User: The target is a DUF4194 domain-containing protein from Actinomycetes: MNPDERAVATSAIRLMQGVVYQESDAWEDLLRHRGAVRDHFAVIGLDVVIDDDEGYAYLRTTEPQDGDEPLPRVIRRRALTYADSLVLVLLRKRMVEFESAGDQGQLVLTQDEIIEMIRLFLAHSTDEARVLKQVDTSINRLVSMGFLRQLRGRRDTWEVRRILKAYVDGQTLSDFSAKLAEYADGGADDE

The starting design is a 65-residue minibinder: GIVQKTKTPEKAATALVFAAGAEQLLRNGFDIIYPDKDGKKLEIKSATATISKKGQLIIRFRVEN

Predicted starting complex, target first:
């Protein structure tokens, strides 16, 4: 196997193992050989998505062309509970706020901060107790999916990983925030 | 389908943010399981948000069991 073939194979393996971040030793080879790597995964119905601005790359199921039968899925759909999905969406909203405040680093939250974030959104809801009871389980699932990473040396402290941006669009959440501002202005004092 | 209606800004914000994010998660390779009162698992198929003529925020979840 010549060096170029080895670099393509290694890049493909690293994408199979998970998200390849810009900080990874695999990043340069992936970019250099992106065409060959994309050709490899195209055979089995996968797109290589590379986001240069955010500094990550990952595999996504290719959408079938018109008239084509779908291939069997290499990447199976992943099941989320209601609590999982709520936590993910709220984390993405928090990322939007974090970046809008001009913060440059990684978003880091404690478990108590995640719980408080949920309480603020579910206050007086019948769902509040149910969701809060499941928070530990949801956090563990989100770690296994690569959306959260526990910080070394810190108990119950989590980094929100950049890959979340690929799954929940910040602009969409910002558009709804603007709509909410209009709603609050129109009905703030009417109950 | 499941329909949520609210008159308070706080509950409207929660429902609206969740509807927007849930729709994207569904499009991006996730299924979302919503347990009903009896523990029966409902699969959320879509979520939409609208503002009614009376100014209420209405969130609709289309589901299958």
């Amino acid at each position: 196997m010549n060096p170029d073939e080895r670099a393509v194979a290694t890049s493909a393996i690293r994408l199979m193992q998970g998200v390849v971040y810009q900080e990874s030793d695999a990043w340069e080879d992936l970019l250099r050989h992106r065409g060959a790597v994309r050709d490899h995964f195209a055979v089995i119905g996968l797109d290589v998505v590379i986001d240069d601005d955010e500094g990550y790359a990952y595999l996504r199921t290719t959408e079938p062309q018109d008239g084509d039968e779908p291939l069997p899925r290499v990447i199976r759909r992943r099941a989320l509970t209601y609590a999982d999905s709520l936590v993910l969406v709220l984390l993405r909203k928090r990322m939007v706020e974090f970046e809008s405040a001009g913060d440059q680093g990684q978003l880091v939250l404690t478990q108590d901060e995640i719980i408080e974030m949920i309480r603020l959104f579910l206050a007086h809801s019948t769902d509040e107790a149910r969701v809060l009871k499941q928070v530990d389980t949801s956090i563990n699932r989100l770690v296994s999916m690569g959306f959260l990473r526990q910080l070394r040396g810190r108990r119950d402290t989590w980094e929100v990983r950049r890959i979340l941006k690929a799954y929940v669009d910040g602009q969409t959440l910002s558009d709804f925030s603007a709509k909410l501002a209009e709603y609050a202005d129109g009905g703030a004092d009417d109950e | 389908g499941i329909v949520q209606k609210t008159k308070t800004p706080e509950k409207a914000a929660t429902a609206l943010v969740f509807a927007a994010g849930a729709e994207q998660l569904l499009r991006n390779g996730f299924d979302i399981i919503y347990p009903d009162k009896d523990g029966k698992k409902l699969e959320i198929k879509s979520a939409t948000a609208t503002i009614s003529k009376k100014g209420q925020l209405i969130i609709r979840f289309r589901v299958e069991n």

How does it sit on the target?

Advisor: All structures and binding changes here are computed rather than measured. The binder's first helix lies against the target's helices, with binder F18 on target Y82, S85 and L86, and binder L25 on target S85, L88 and V168. Its second strand, F30 to Y34, makes backbone hydrogen bonds along the target from R77 to Y82. This design is the first template, meaning the best so far, to which each substitution is applied.

User: Assume Y34F is introduced in the first round, where binder Y34 rests on target Y82. Is binding predicted to drop?

Advisor: No, it's predicted to stay level, so the template stands. F34 still rests on target Y82, which suggests that the ring suffices for this contact.

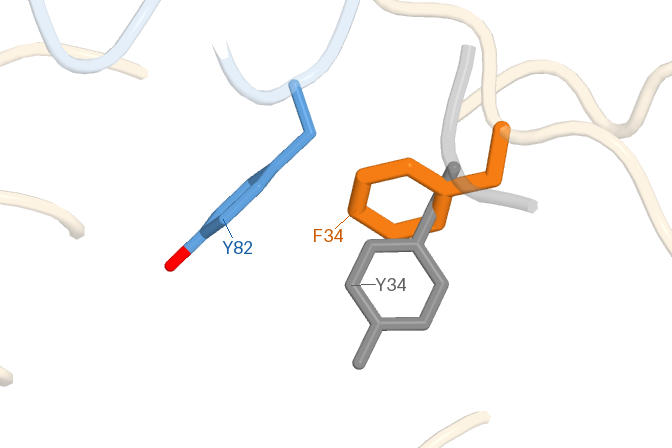
Y34F beside target Y82, with the old side chain gray, the new one orange and the target blue. Here and below, any dashes link polar atoms that lie close in one sampled model; the text follows the consensus of the predictions, so the two can differ.

User: Binder A20, in the helix, touches target F176. How would you describe the impact of A20S on binding?

Advisor: Negligible, the predictions say, and A20 stays. Serine is only a little larger and keeps the same contact.

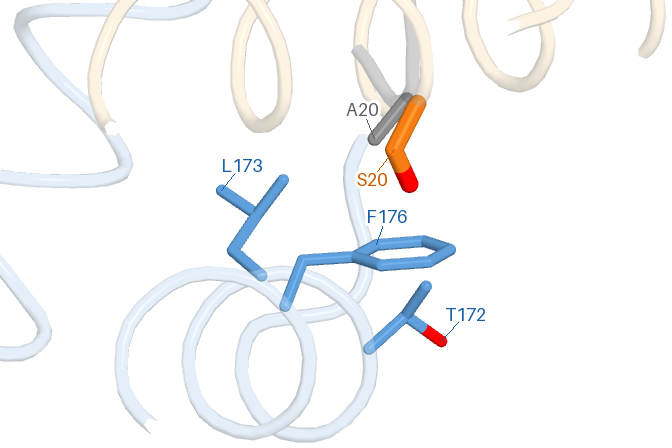
A20S with target T172, L173 and F176.

User: In the same helix, A13 lies against target L180. Does the A13E variant bind less or more avidly than the template?

Advisor: More avidly, as modelled, so it becomes the template. E13 has no stable target contact in this model, but hydrogen bonds appear from binder Q4 to target Y82 and from binder Y34 to target R130. The benefit may be indirect, through a small change in seating.

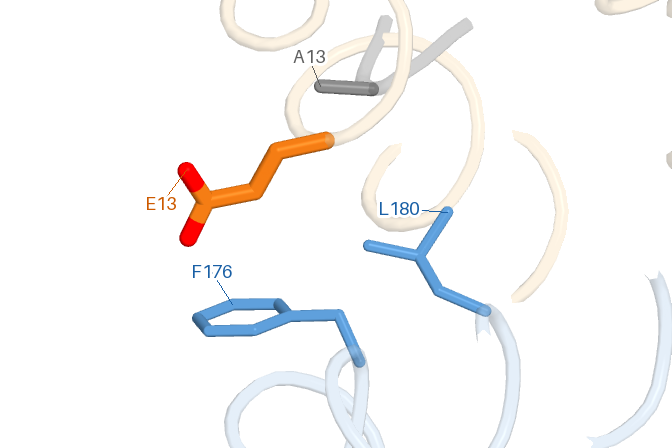
A13E with target F176 and L180.

User: Binder Q4, in the first strand, now bonds to target Y82. Does Q4E improve binding?

Advisor: No, predicted binding is neither better nor worse, and Q4 stays. Glutamate makes no lasting contact, so that hydrogen bond probably contributes little.

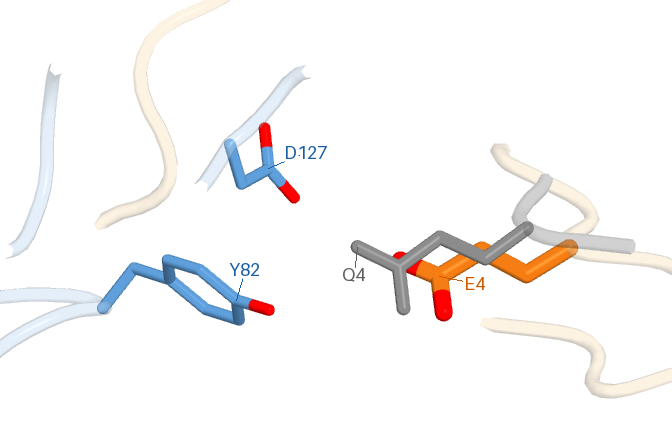
Q4E with target Y82 and D127.

User: Binder F30 nestles against target R78, L80, F147 and Y167, with a backbone bond to R77. With F30Y, is binding predicted to drop?

Advisor: Yes, it's predicted to drop, so F30 stays. Tyrosine keeps those contacts, but others shift: binder F18 loses target V89, and binder V17 trades target K93 for F121. The added hydroxyl may be awkward to bury among largely nonpolar neighbours.

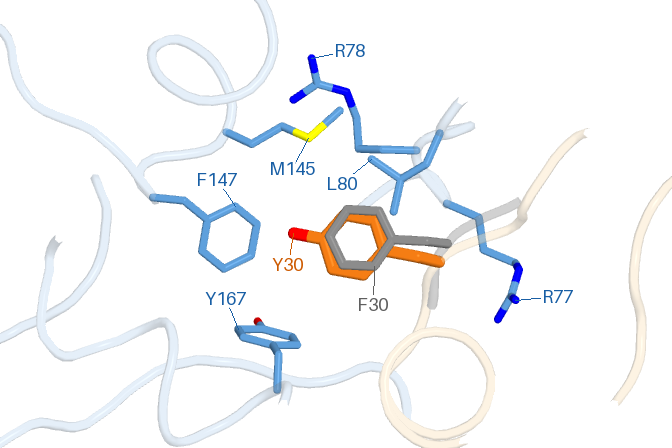
F30Y among target R77, R78, L80, M145, F147 and Y167.

User: Next door, binder D31 forms a salt bridge with target R77 and backbone bonds with target R78 and L80. What impact does D31A have?

Advisor: Little or none is predicted, and D31 stays. Alanine keeps the backbone pairing but loses the salt bridge, and binder L26 loses its backbone bond to target R77. Binder E43 now pairs with that arginine and may compensate, although binder K45 brings a like charge close.

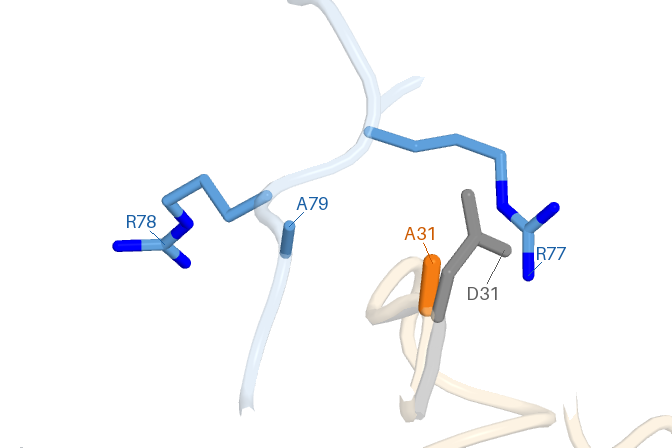
D31A with target R77, R78 and A79.

User: Binder K53, in a loop, only grazes target A188 and D190. Does K53M bind less or more avidly?

Advisor: About equally, by prediction, so the template is unchanged. Methionine finds no regular partner, and the lysine's faint contacts seem dispensable.

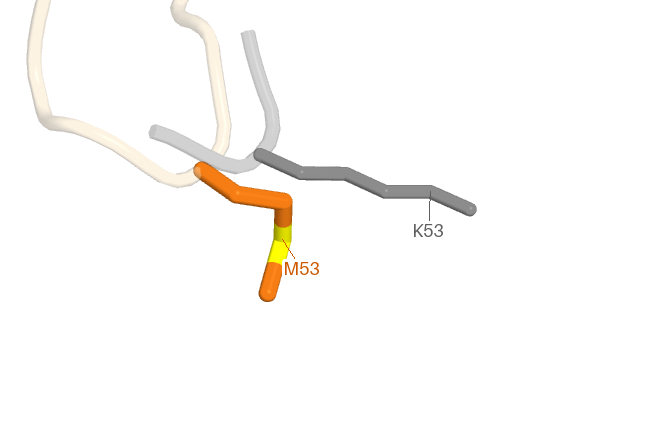
K53M, with the old binder laid onto the new pose and no target residue near enough to draw.

User: Binder R60, in the fourth strand, has no persistent contact with the target. Is R60I an improvement?

Advisor: No, computed binding is about the same, and R60 stays. Isoleucine doesn't engage the target either. Both hydrogen bonds that arrived with A13E disappear, which casts doubt on them as the explanation for that gain.

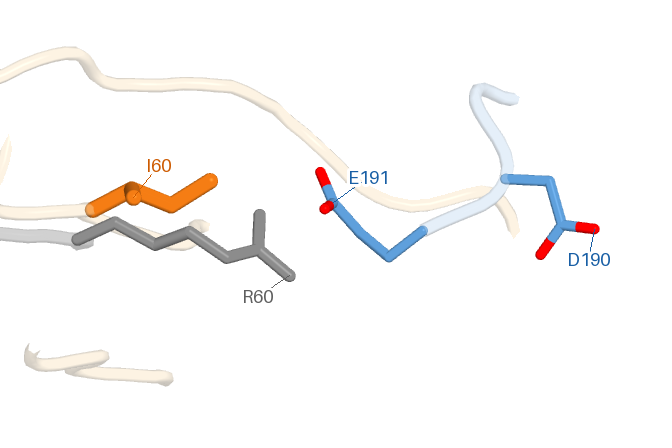
R60I with target D190 and E191.

User: In the binder's helix, K11 hydrogen-bonds to the backbone of target A123. Assume K11L is introduced. Is binding predicted to drop?

Advisor: No, it's predicted to hold steady, and the template stands. Leucine just brushes target L120 and F121, while binder A15 gains target F121 and binder F61 gains target Y82. That packing may offset the lost bond.

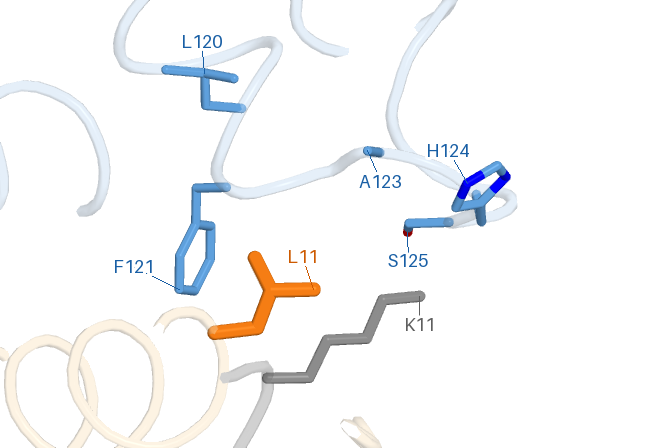
K11L with target L120, F121, A123, H124 and S125.

User: How would you describe the impact of K11Q, which replaces the same lysine bonded to target A123?

Advisor: Positive, by prediction, and it joins A13E in the template. Q11 hydrogen-bonds to the backbone of target L120 and F121 and lies against F121. Binder A15 and F61 gain the same contacts as with leucine, so the advantage probably comes from glutamine itself, whose amide can bond to the backbone at the end of a target helix.

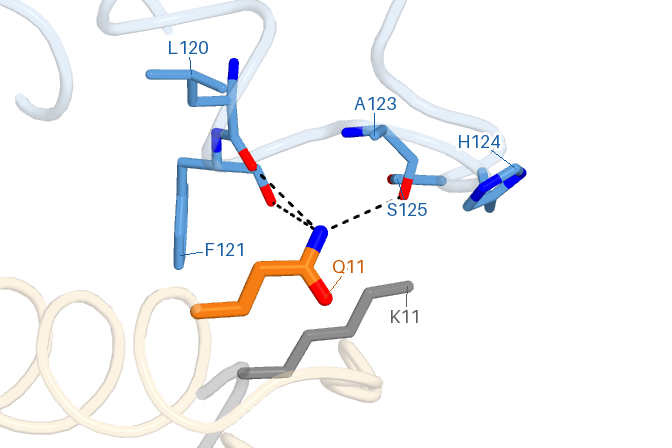
K11Q with target L120, F121, A123, H124 and S125.

User: In the binder's fourth strand, L57 leans on target Y183. Does L57Y bind less or more avidly than the template?

Advisor: Equally avidly, as modelled, so it isn't carried forward. The tyrosine meets target L180 instead, apparently exchanging one contact for another of similar worth.

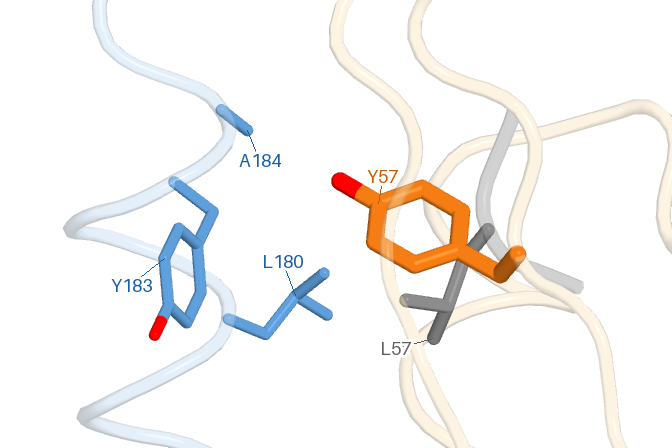
L57Y with target L180, Y183 and A184.

User: Binder L25 sits against target S85, L88 and V168. Does L25V improve binding?

Advisor: No, a large regression is predicted, and L25 stays. Valine only skims target L80, L88, V89, Y167 and V168. One carbon shorter, it probably leaves this hydrophobic pocket underfilled, and its branching near the backbone suits a helix less well.

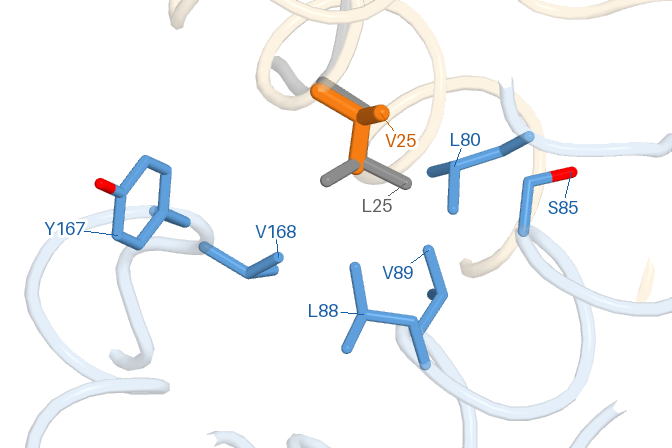
L25V among target L80, S85, L88, V89, Y167 and V168.

User: Binder F18 now spans target Y82, S85, L86, V89 and F121. If this round introduces F18L, is binding predicted to drop?

Advisor: Yes, it's predicted to fall, so F18 stays. Leucine holds only target L86 and V89. The broad ring seems necessary to reach the two target aromatics as well.

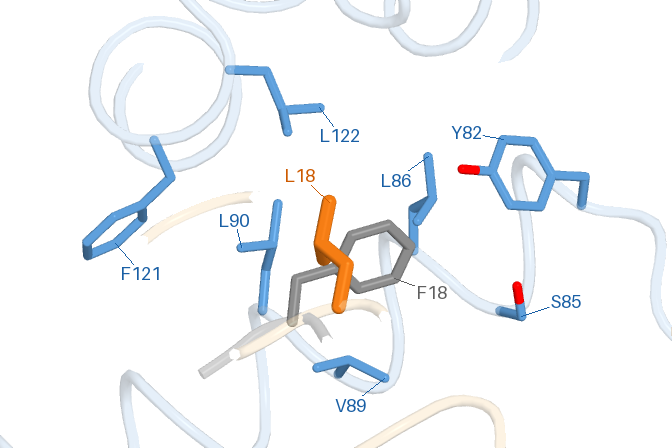
F18L among target Y82, S85, L86, V89 and F121.

User: Binder D31 still has its salt bridge to target R77. What is the impact of D31V?

Advisor: Negative, according to the predictions, and D31 stays. Valine keeps the backbone pairing and touches target R77 without balancing its charge, while binder L26 loses its bond to that arginine. Alanine tolerates similar losses, so the salt bridge alone can't explain this. The difference may be that no replacement bridge from binder E43 appears here, though the template has also changed.

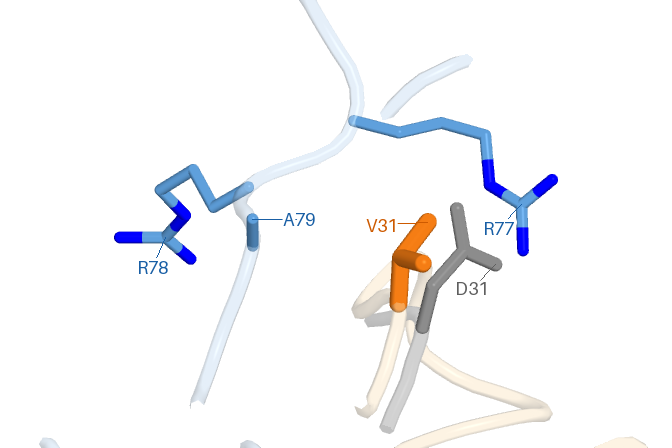
D31V with target R77, R78 and A79.

User: Back to binder L25, on target S85, L88 and V168. Does L25F bind less or more avidly?

Advisor: Far less avidly, by prediction, so L25 stays. Phenylalanine keeps those partners and adds target L80 and Y167, while binder F61 loses target Y82. The ring may crowd the pocket. Together with valine's result, this suggests a site that selects for leucine's size and shape.

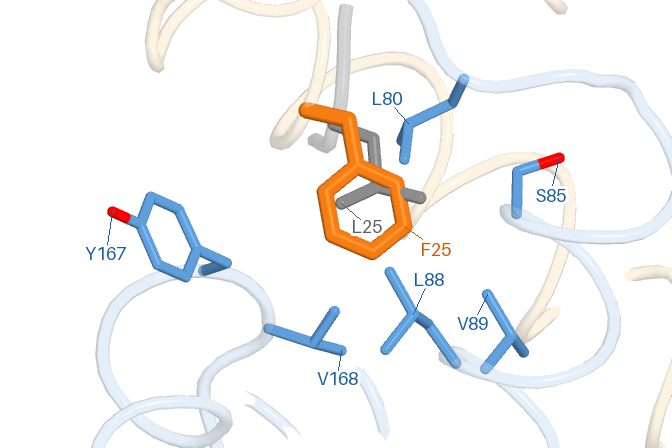
L25F among target L80, S85, L88, V89, Y167 and V168.

User: Binder Y34 now lies against target Y82 and D127 and hydrogen-bonds to target D127 and R130. Is Y34V an improvement?

Advisor: No, it's a predicted regression, and Y34 stays. Valine scarcely reaches target Y82 and makes neither bond, and binder A15 and F61 lose their contacts. Since phenylalanine is tolerated in the starting design, the missing ring is a likely cause, though the hydroxyl could matter in this template.

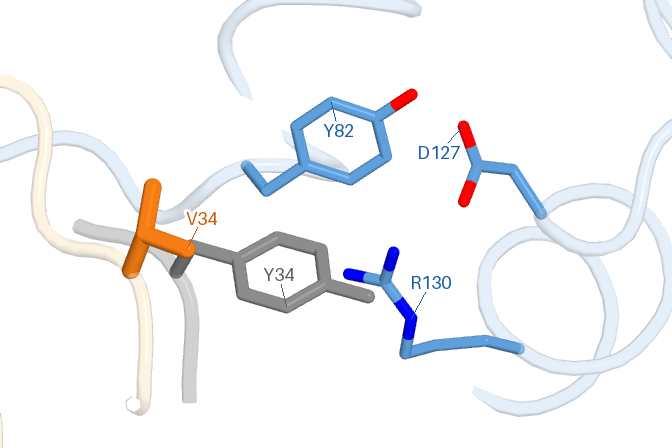
Y34V with target Y82, D127 and R130.

User: Binder K37, in a loop, has no settled target contact. Assume K37V is introduced. Is binding predicted to drop?

Advisor: Yes, it's predicted to drop, so K37 stays. Valine has no settled contact either, and the contacts don't explain the result.

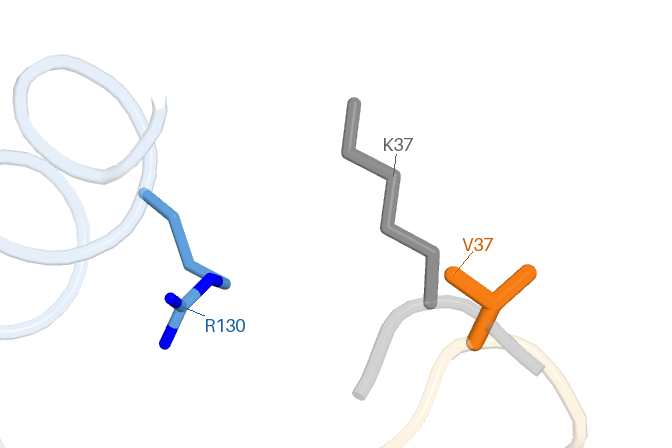
K37V with target R130.

User: Binder L57 still leans on target Y183. How would you describe the impact of L57V?

Advisor: Strongly positive, as computed, and it enters the template. V57 has no stable target contact, but binder S52 and K53 gain backbone hydrogen bonds to target Y183. A smaller side chain, well suited to a strand, may let that stretch approach the target in a way that leucine and tyrosine don't.

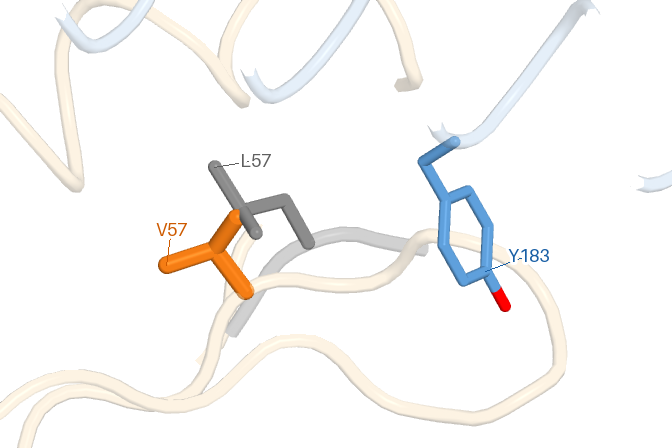
L57V with target Y183.

User: Which design is best overall?

Advisor: The K11Q/A13E/L57V variant, which has a confidently modelled interface and is predicted to bind far better than the start. In this complex, binder E13 does reach the target, touching K93, S177 and L180 and hydrogen-bonding to S177.

Its sequence is: GIVQKTKTPEQAETALVFAAGAEQLLRNGFDIIYPDKDGKKLEIKSATATISKKGQVIIRFRVEN

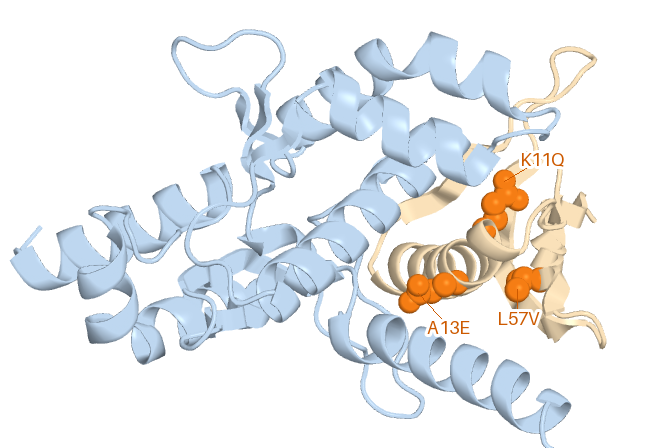
The whole final complex, with the target pale blue, the binder pale orange and the side chains of K11Q/A13E/L57V as orange spheres.

User: What does this target want from a binder?

Advisor: The predictions favor a closely fitted hydrophobic core beside a backbone-paired strand. In the binder's helix, that means a broad ring at 18, reaching target Y82 and F121, and leucine at 25, against target L88 and V168. In the strand, it means phenylalanine at 30, by target F147 and Y167, and an aromatic ring at 34, on target Y82. Aspartate suits binder position 31, opposite target R77, although alanine is tolerated.

Around that core, they favor binder Q11 for bonding to the target's backbone, E13 near target S177, and a compact V57 that seems to leave room for backbone bonds to target Y183. Above all, they disfavor shrinking or enlarging binder L25. They also count against a hydroxyl on the ring at binder position 30, losing the ring at 18 or 34, and valine at 31 or 37.